Interviewer: The target is ABM domain-containing protein, possibly just one domain of it, and the binder is a 92-residue minibinder.
Target sequence: MPQSTVAIHTTRVLARAGCSGQVEACLSPLIEPTLQMQGCLHFALQQSRNEPLLWHVVGYWQDQASMLAYFESPLMQVYSVLMHSHVVDRLDFQSDCDAAVSGLQKRAG
Starting binder sequence: SEAGRQHLRSRIPSDAPPGELRIPLRTGEVVFRAAGGELSVDLTAEPNDRIDFDAAYRRAERRFPLSPREKRLLRAHLRLLRRTILSPSALQ

Here is the predicted structure of the unmutated complex.
Amino acid sequence: MPQSTVAIHTTRVLARAGCSGQVEACLSPLIEPTLQMQGCLHFALQQSRNEPLLWHVVGYWQDQASMLAYFESPLMQVYSVLMHSHVVDRLDFQSDCDAAVSGLQKRAG
Amino acid sequence: SEAGRQHLRSRIPSDAPPGELRIPLRTGEVVFRAAGGELSVDLTAEPNDRIDFDAAYRRAERRFPLSPREKRLLRAHLRLLRRTILSPSALQ
Repeated sequence: MPQSTVAIHTTRVLARAGCSGQVEACLSPLIEPTLQMQGCLHFALQQSRNEPLLWHVVGYWQDQASMLAYFESPLMQVYSVLMHSHVVDRLDFQSDCDAAVSGLQKRAG
Repeated sequence: SEAGRQHLRSRIPSDAPPGELRIPLRTGEVVFRAAGGELSVDLTAEPNDRIDFDAAYRRAERRFPLSPREKRLLRAHLRLLRRTILSPSALQ
């Protein structure tokens, strides 16, 4: 029986100047429906303290399959809406399947 | 082979960061990073920019030694990126 490994997915959204409120408004409705998805262990929207234009959407998933189902869900249309509303300068999708276990969080390089 | 390969490895061009692949677009770029169990796709392009996603996958696959699990993850990220850049009607 294969072991499940928690999958961590972070989407970083850099709002264009003056658009942080619009980005928040588009992203906030994502939280509750995503928390209801099978395999979602944690899901949160965070504004960076020192960069008010920078938003993090952080999700912890029971396994890779659950995270991939999230990628395929209709909820992901929010990012297309964001891009086509011209409120985003940069978008980064990042998956850290072994980050906490591998020691990547250490700043050793 | 050990005597020759140390020489070969030290000749890899240093102007490209390890584990990074940049694909320029008309209005920005897509940057793939794969290192130390991390996989990311960074996008600065405008909506409806054209990306040949099959070619992007093949370039990333050649650049990074990916496990089958990492290949699935890369494909999922590219599909998500495609959905993000293209409007729903453009995906038809």
The structures and outcomes we discuss are all computed by a prediction model, and no experiment has confirmed any of them. Would you expect P47M together with S87Y to loosen this binder's hold on the target?

Designer: Yes, the predicted hold loosens, and by a large margin, so the starting design stays the best design so far. Binder P47 sits in the loop after strand 3, against target M83, H84 and H86. Binder S87, in the loop after helix 3, rests on target H84. With both changes the model no longer settles on a trustworthy placement, so the new contacts can't be read. Two larger side chains may crowd this patch, but the pair can't say which one matters.

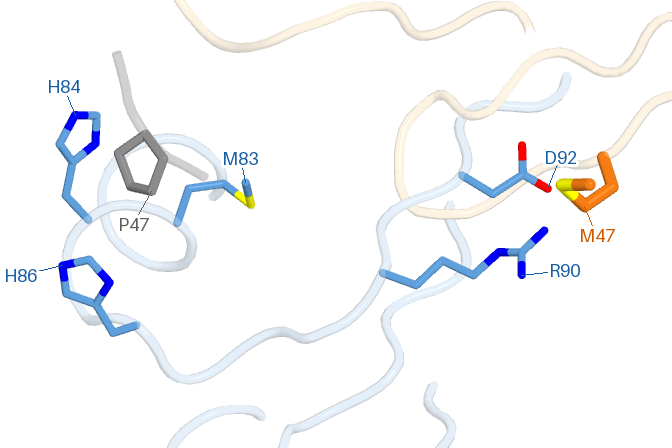
P47M on the binder, near target M83, H84, H86, R90 and D92, with the old side chain gray, the new one orange and the target's residues blue. Dashes in these pictures mark polar contacts in a single prediction; some don't hold up in repeat predictions, and the text doesn't count them.

Interviewer: Is it correct to say that the G36A variant outperforms the best design so far in binding the target?

Designer: Incorrect; the two are predicted to perform on par, and G36 stays. This binder residue lies in the loop leading into strand 3 and has no steady contact with the target, as glycine or as alanine. Elsewhere, binder R69 gains a hydrogen bond to target Q64 while binder R79 loses its packing against target E72. One extra methyl group facing no partner would plausibly change little.

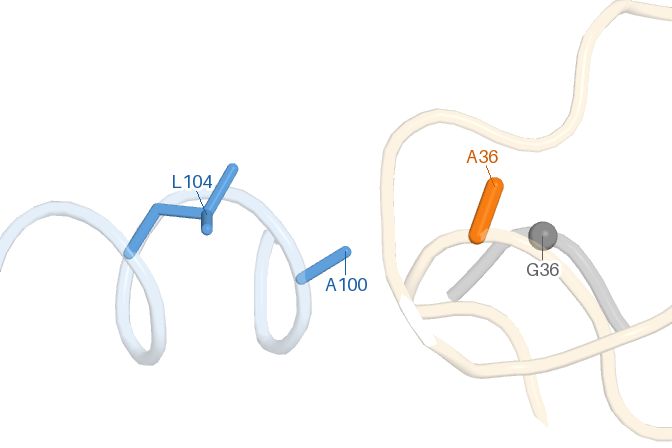
G36A on the binder, with target A100 and L104 drawn.

Interviewer: True or false: the variant with L39S and P47T would outperform the best design so far in binding the target.

Designer: False, it is predicted to underperform, so neither change is kept. Binder L39, in strand 3, pairs backbone to backbone with target S95, and P47 covers M83, H84 and H86. With serine and threonine there, both sets of contacts disappear and the binder shifts. Binder E20 picks up a salt bridge with target R90, though it also comes near the like-charged D92. Both new side chains are more polar than the old ones, which may weaken the packing, but the two effects can't be separated.

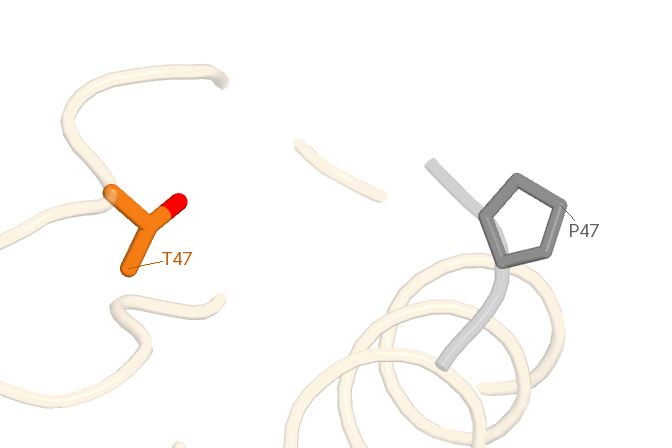
P47T on the binder, with the old binder laid onto the new pose and no target residue close enough to be drawn.

Interviewer: How does the A45V variant stack up against the best design so far on binding?

Designer: Behind it, by the model's prediction, so A45 stays. This residue is in the loop just after strand 3, where it only grazes target M83. Valine grazes the same methionine, yet the whole binder shifts. The listed contacts don't explain the loss. Valine is bulkier than alanine, and that may be awkward here.

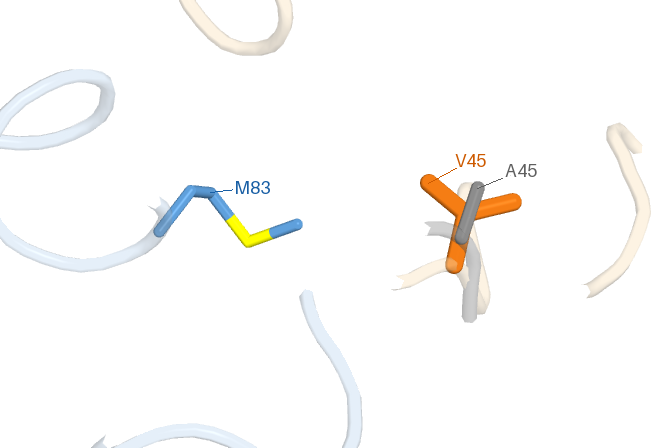
A45V on the binder, beside target M83.

Interviewer: Good or bad for binding: L43E?

Designer: Bad, according to the prediction, and L43 is retained. Binder L43, in strand 3, pairs through its backbone with target L91. With glutamate, that pairing is gone, the residue has no steady partner, and the binder sits differently on the target. Trading a greasy side chain for a charged one probably disfavors the original placement.

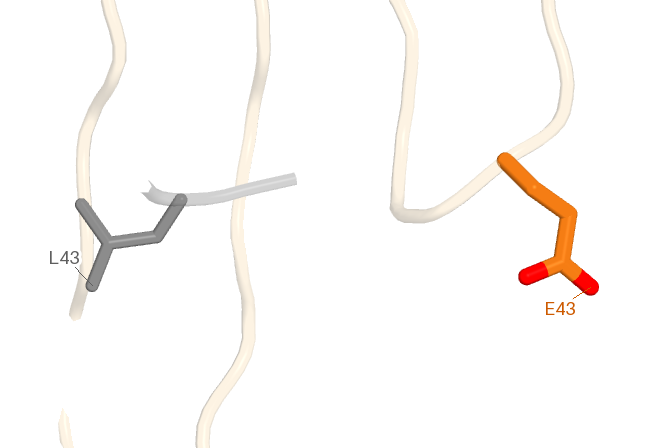
L43E on the binder, with the old binder laid onto the new pose and no target residue close enough to be drawn.

Interviewer: Would you be so kind as to tell me whether the variant with D42K and P47A binds the target more tightly or more loosely than the best design so far does?

Designer: Neither; it is predicted to bind about as well, so the best design so far is unchanged. Binder D42, in strand 3, forms a salt bridge with target R90 but also sits near D92, another negative charge. Lysine gives up both interactions and packs on target Q94 instead. At position 47, alanine keeps only the contact with M83, losing H84 and H86. Binder T84 also gains packing on target F93. Gains and losses may offset each other, but the pair hides what each change does alone.

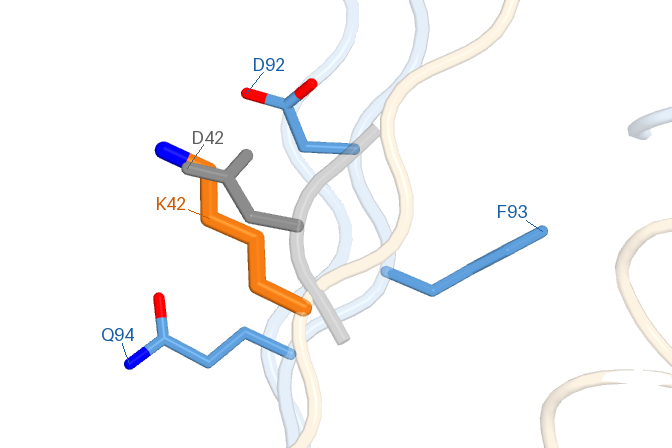
D42K on the binder, near target D92, F93 and Q94, with the old binder laid onto the new pose.

Interviewer: Would you expect L39R to loosen this binder's hold on the target?

Designer: Yes, the predicted hold loosens, and L39 stays. Arginine loses the backbone pairing with target S95 and finds no steady contact of its own. The binder shifts, and P47 comes away from M83. New packing by binder L73 on target M67 and by T84 on F93 doesn't make up for it. A long, charged side chain seems a poor substitute for leucine here.

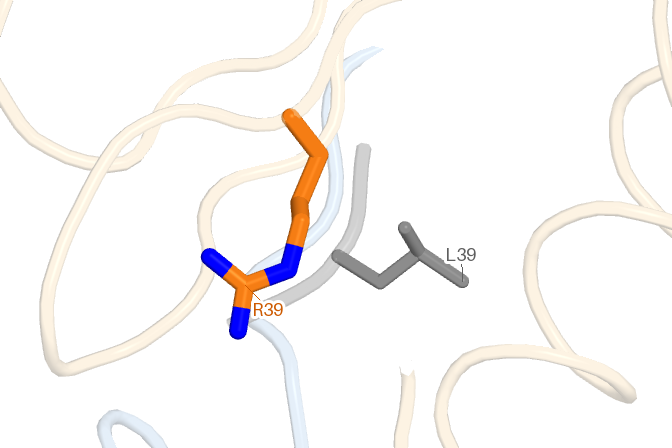
L39R on the binder, with the old binder laid onto the new pose and no target residue close enough to be drawn.

Interviewer: Is it correct to say that the V41L variant outperforms the best design so far in binding the target?

Designer: Incorrect; performance is predicted to be on par, and V41 stays. Binder V41, in the middle of strand 3, pairs backbone to backbone with target F93, and leucine does the same. The one recorded loss is binder R79's packing on target E72. Valine and leucine are both greasy and close in size, which fits the small effect.

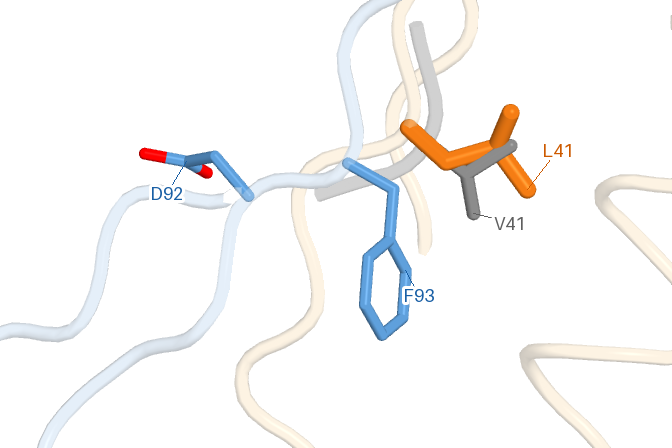
V41L on the binder, near target D92 and F93.

Interviewer: True or false: the G36I variant would outperform the best design so far in binding the target.

Designer: False, the two are predicted to tie, so glycine stays. Isoleucine, like glycine, has no steady target contact. The binder does shift, and three contacts drop out: P47 with M83, R79 with E72, and L80 with F71. Why that costs nothing overall isn't clear from the contacts.

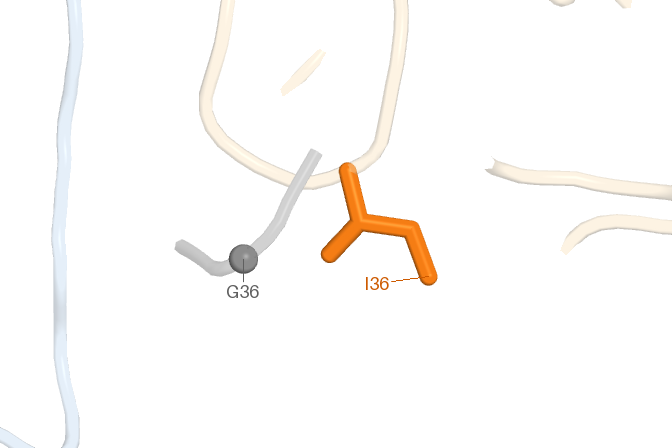
G36I on the binder, with the old binder laid onto the new pose and no target residue close enough to be drawn.

Interviewer: How does the D42Q variant stack up against the best design so far on binding?

Designer: Ahead of it, the model predicts, so Q42 is carried forward. The aspartate's salt bridge with target R90 is lost, but so is its closeness to the like-charged D92. Glutamine packs on target Q94, and after a shift binder L81 reaches F93. Removing a negative charge from beside D92 likely helps more than losing the salt bridge hurts.

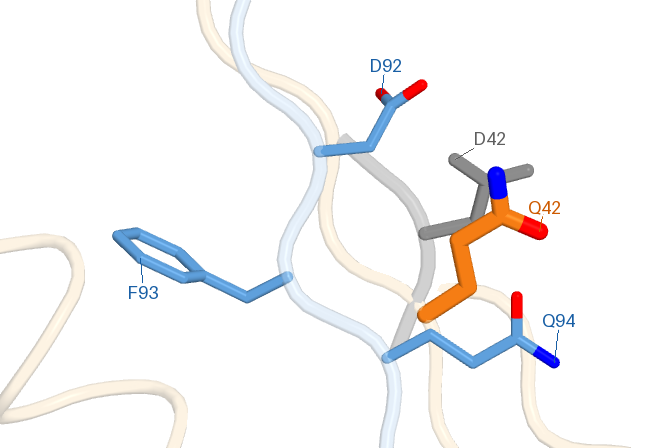
D42Q on the binder, near target D92, F93 and Q94, with the old binder laid onto the new pose.

Interviewer: Now with Q42 in place, good or bad for binding: A45E?

Designer: Bad, in the model's prediction, and A45 stays. In this design A45 pairs backbone to backbone with target L91. Glutamate loses that pairing and makes no steady contact. The shifted binder gains packing from L39 on C97, S40 on Q94 and Q42 on R90, while S87 leaves H84. The lost pairing may outweigh those gains, and a larger, charged side chain seems unsuited to this spot.

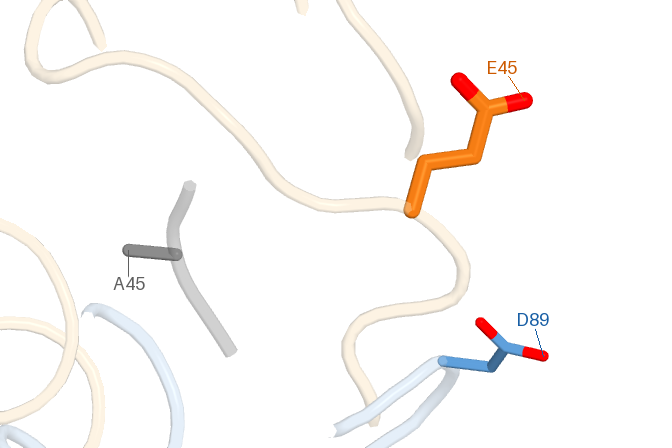
A45E on the binder, near target D89, with the old binder laid onto the new pose.

Interviewer: Would you be so kind as to tell me whether the I85L variant of this binder binds the target more tightly or more loosely than the best design so far does?

Designer: More tightly, by prediction, so L85 joins Q42 in the best design so far. Residue 85 is near the end of the binder's helix 3, and its backbone hydrogen-bonds to target H84 with either side chain. The differences lie elsewhere: S40 packs on Q94, Q42 packs on R90, and binder E46 forms a salt bridge with target R16, while L81 leaves F93. Leucine is the same size as isoleucine but shaped differently, which may let the binder settle into this slightly different position.

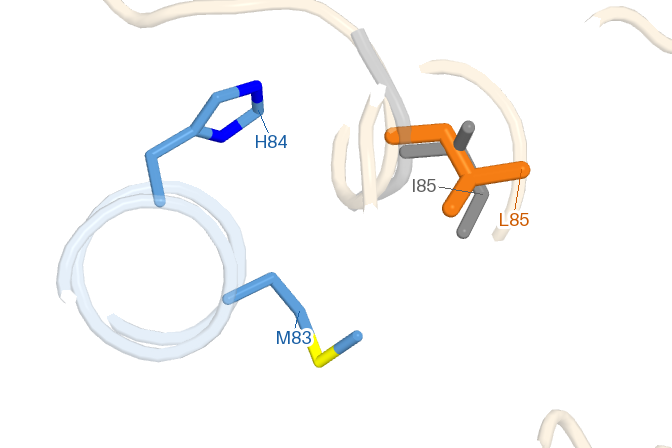
I85L on the binder, near target M83 and H84.

Interviewer: Would you expect P47M to loosen this binder's hold on the target?

Designer: Yes, the hold is predicted to loosen, so P47 remains. Methionine keeps the contact with target M83 but loses H84 and H86. Strand 3 also slides along the target: L39 now pairs with C97 instead of S95, and V41 pairs with S95. G37 loses its pairing with C97, and E38 loses its hydrogen bond to Q94. Methionine's longer, more flexible side chain may not fit where the compact proline does.

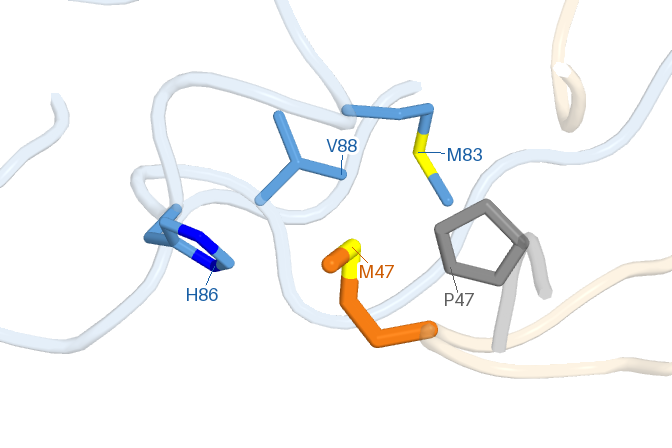
P47M on the binder, near target M83, H86 and V88, with the old binder laid onto the new pose.

Interviewer: Is it correct to say that the L39Y variant outperforms the best design so far in binding the target?

Designer: Incorrect; it is predicted to underperform, and leucine stays. Tyrosine only brushes target S95, and the backbone pairing is lost. As the binder shifts, E38 loses its hydrogen bond to Q94, S40 its packing on Q94, and E46 its salt bridge with R16. A bulky aromatic ring is probably too large for this place.

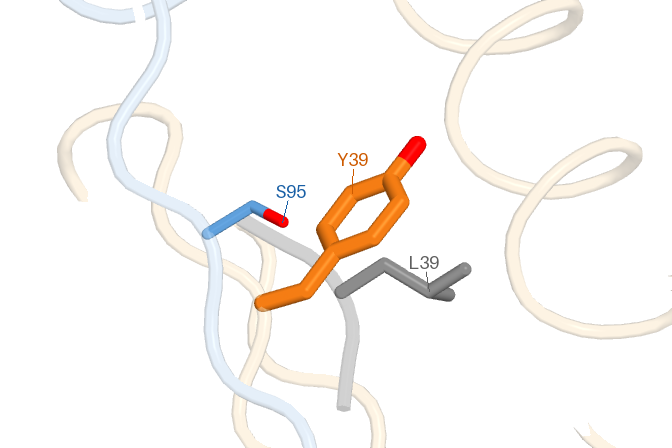
L39Y on the binder, beside target S95.

Interviewer: True or false: the variant with D54E and T84S would outperform the best design so far in binding the target.

Designer: True, it is predicted to outperform it, and both changes are carried forward. Binder residue 54, in helix 2, has no steady target contact before or after. Residue 84, in helix 3, packs on target Y79 as threonine and as serine. Around them, V41 and L81 gain packing on F93 and H77 gains packing on S95, while S87 leaves H84. The smaller serine may allow a closer fit, but the changes came together, so neither can claim the credit.

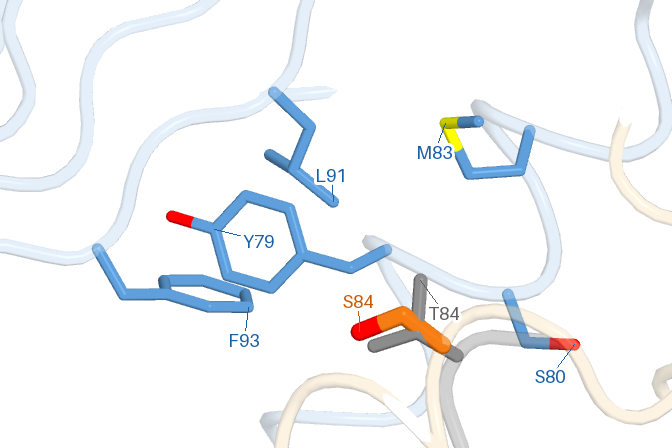
T84S on the binder, near target Y79, S80, M83, L91 and F93.

Interviewer: How does the variant with Q42E and A45V stack up against the best design so far on binding?

Designer: Far behind it, on the model's prediction, so neither change is kept. Binder Q42 packs on target R90 and D92 and hydrogen-bonds to D92. Glutamate still packs on both, but puts a negative charge next to D92. Residue 45 merely grazes M83 either way. E38 gains packing on Q94, while V41 loses F93, H77 loses S95, and L86 loses its backbone hydrogen bond to H84. Repulsion at D92 is a likely contributor, though A45V may add to the loss.

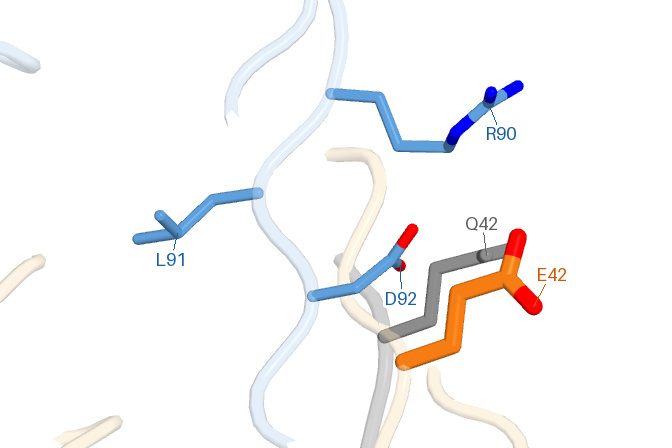
Q42E on the binder, near target R90, L91 and D92.

Interviewer: Good or bad for binding: Q42D?

Designer: Bad, and the predicted drop is large, so glutamine stays. Aspartate regains the salt bridge with target R90, but it also sits near the like-charged D92 and gives up glutamine's hydrogen bond there. H77's packing on S95 and L86's backbone hydrogen bond to H84 go too. With this change alone, the repulsion from D92 again seems to outweigh the attraction to R90.

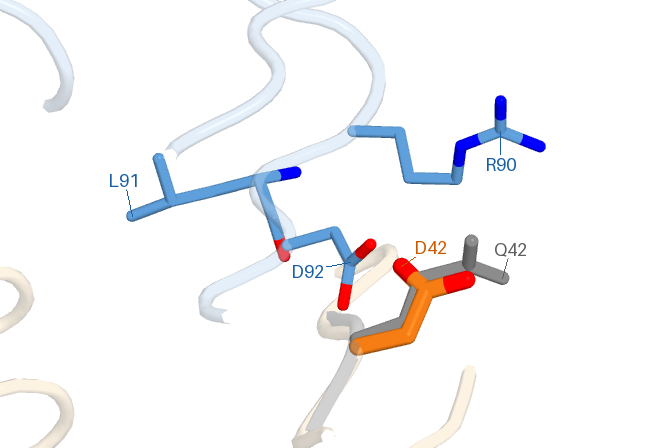
Q42D on the binder, near target R90, L91 and D92.

Interviewer: Would you be so kind as to tell me whether the variant with T44V and E70Q binds the target more tightly or more loosely than the best design so far does?

Designer: More loosely, unfortunately, according to the prediction, so T44 and E70 stay. Residue 44, in the loop after strand 3, packs on target R90 as threonine and as valine. Residue 70, in helix 3, packs on target C97 as glutamate and as glutamine. The contacts don't explain the loss, and the pair can't show which change causes it.

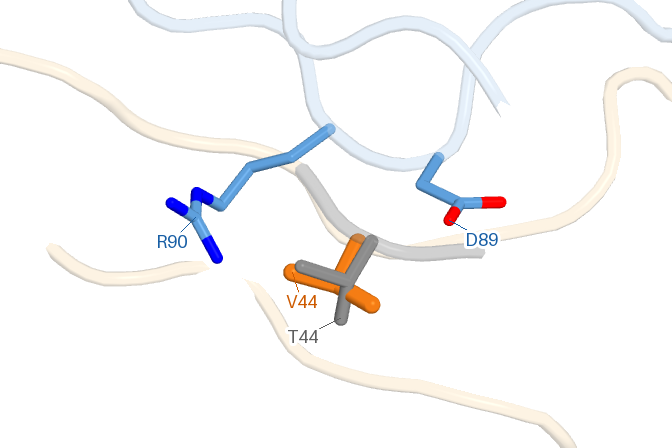
T44V on the binder, near target D89 and R90.

Interviewer: Which design comes out best overall?

Designer: The one carrying D42Q, I85L, D54E and T84S, which is predicted to bind far better than the starting design, with a confidently modelled interface.
Final binder sequence: SEAGRQHLRSRIPSDAPPGELRIPLRTGEVVFRAAGGELSVQLTAEPNDRIDFEAAYRRAERRFPLSPREKRLLRAHLRLLRRSLLSPSALQ

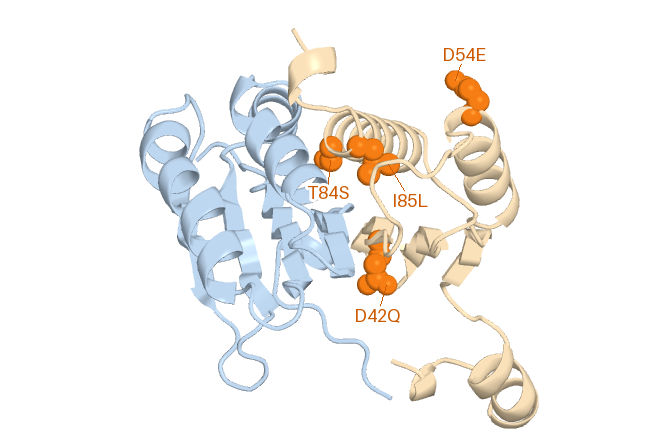
The whole final complex, with the target in pale blue, the binder in pale orange, and the side chains that differ from the start shown as orange spheres.

Interviewer: So what does this target want from a binder?

Designer: The predictions favor a strand that pairs with target residues 91 to 97, backed by a mostly greasy helix. In the strand, position 39 favors leucine: arginine and tyrosine each do worse, as does serine alongside P47T. Position 41 accepts valine or leucine, and 43 favors leucine over glutamate. Position 42 wants a neutral, polar glutamine that can sit beside both R90 and D92. Avoid acids there. Lysine only ties, and only in company with P47A.

In the loop that follows, keep alanine at 45, since valine and glutamate each do worse alone. Proline is the safest choice at 47: methionine alone does worse, though alanine ties when paired with D42K. Position 36, away from the target, tolerates alanine or isoleucine.

On the helix, L80 and H77 cover target F71 and F93, R79 forms a salt bridge with E72, and R83 hydrogen-bonds to the backbone of residues 71 to 73. Those four were never varied, so their importance is inferred from contacts alone. Leucine is favored over isoleucine at 85. A small serine at 84 looks promising, but it was only tried together with D54E.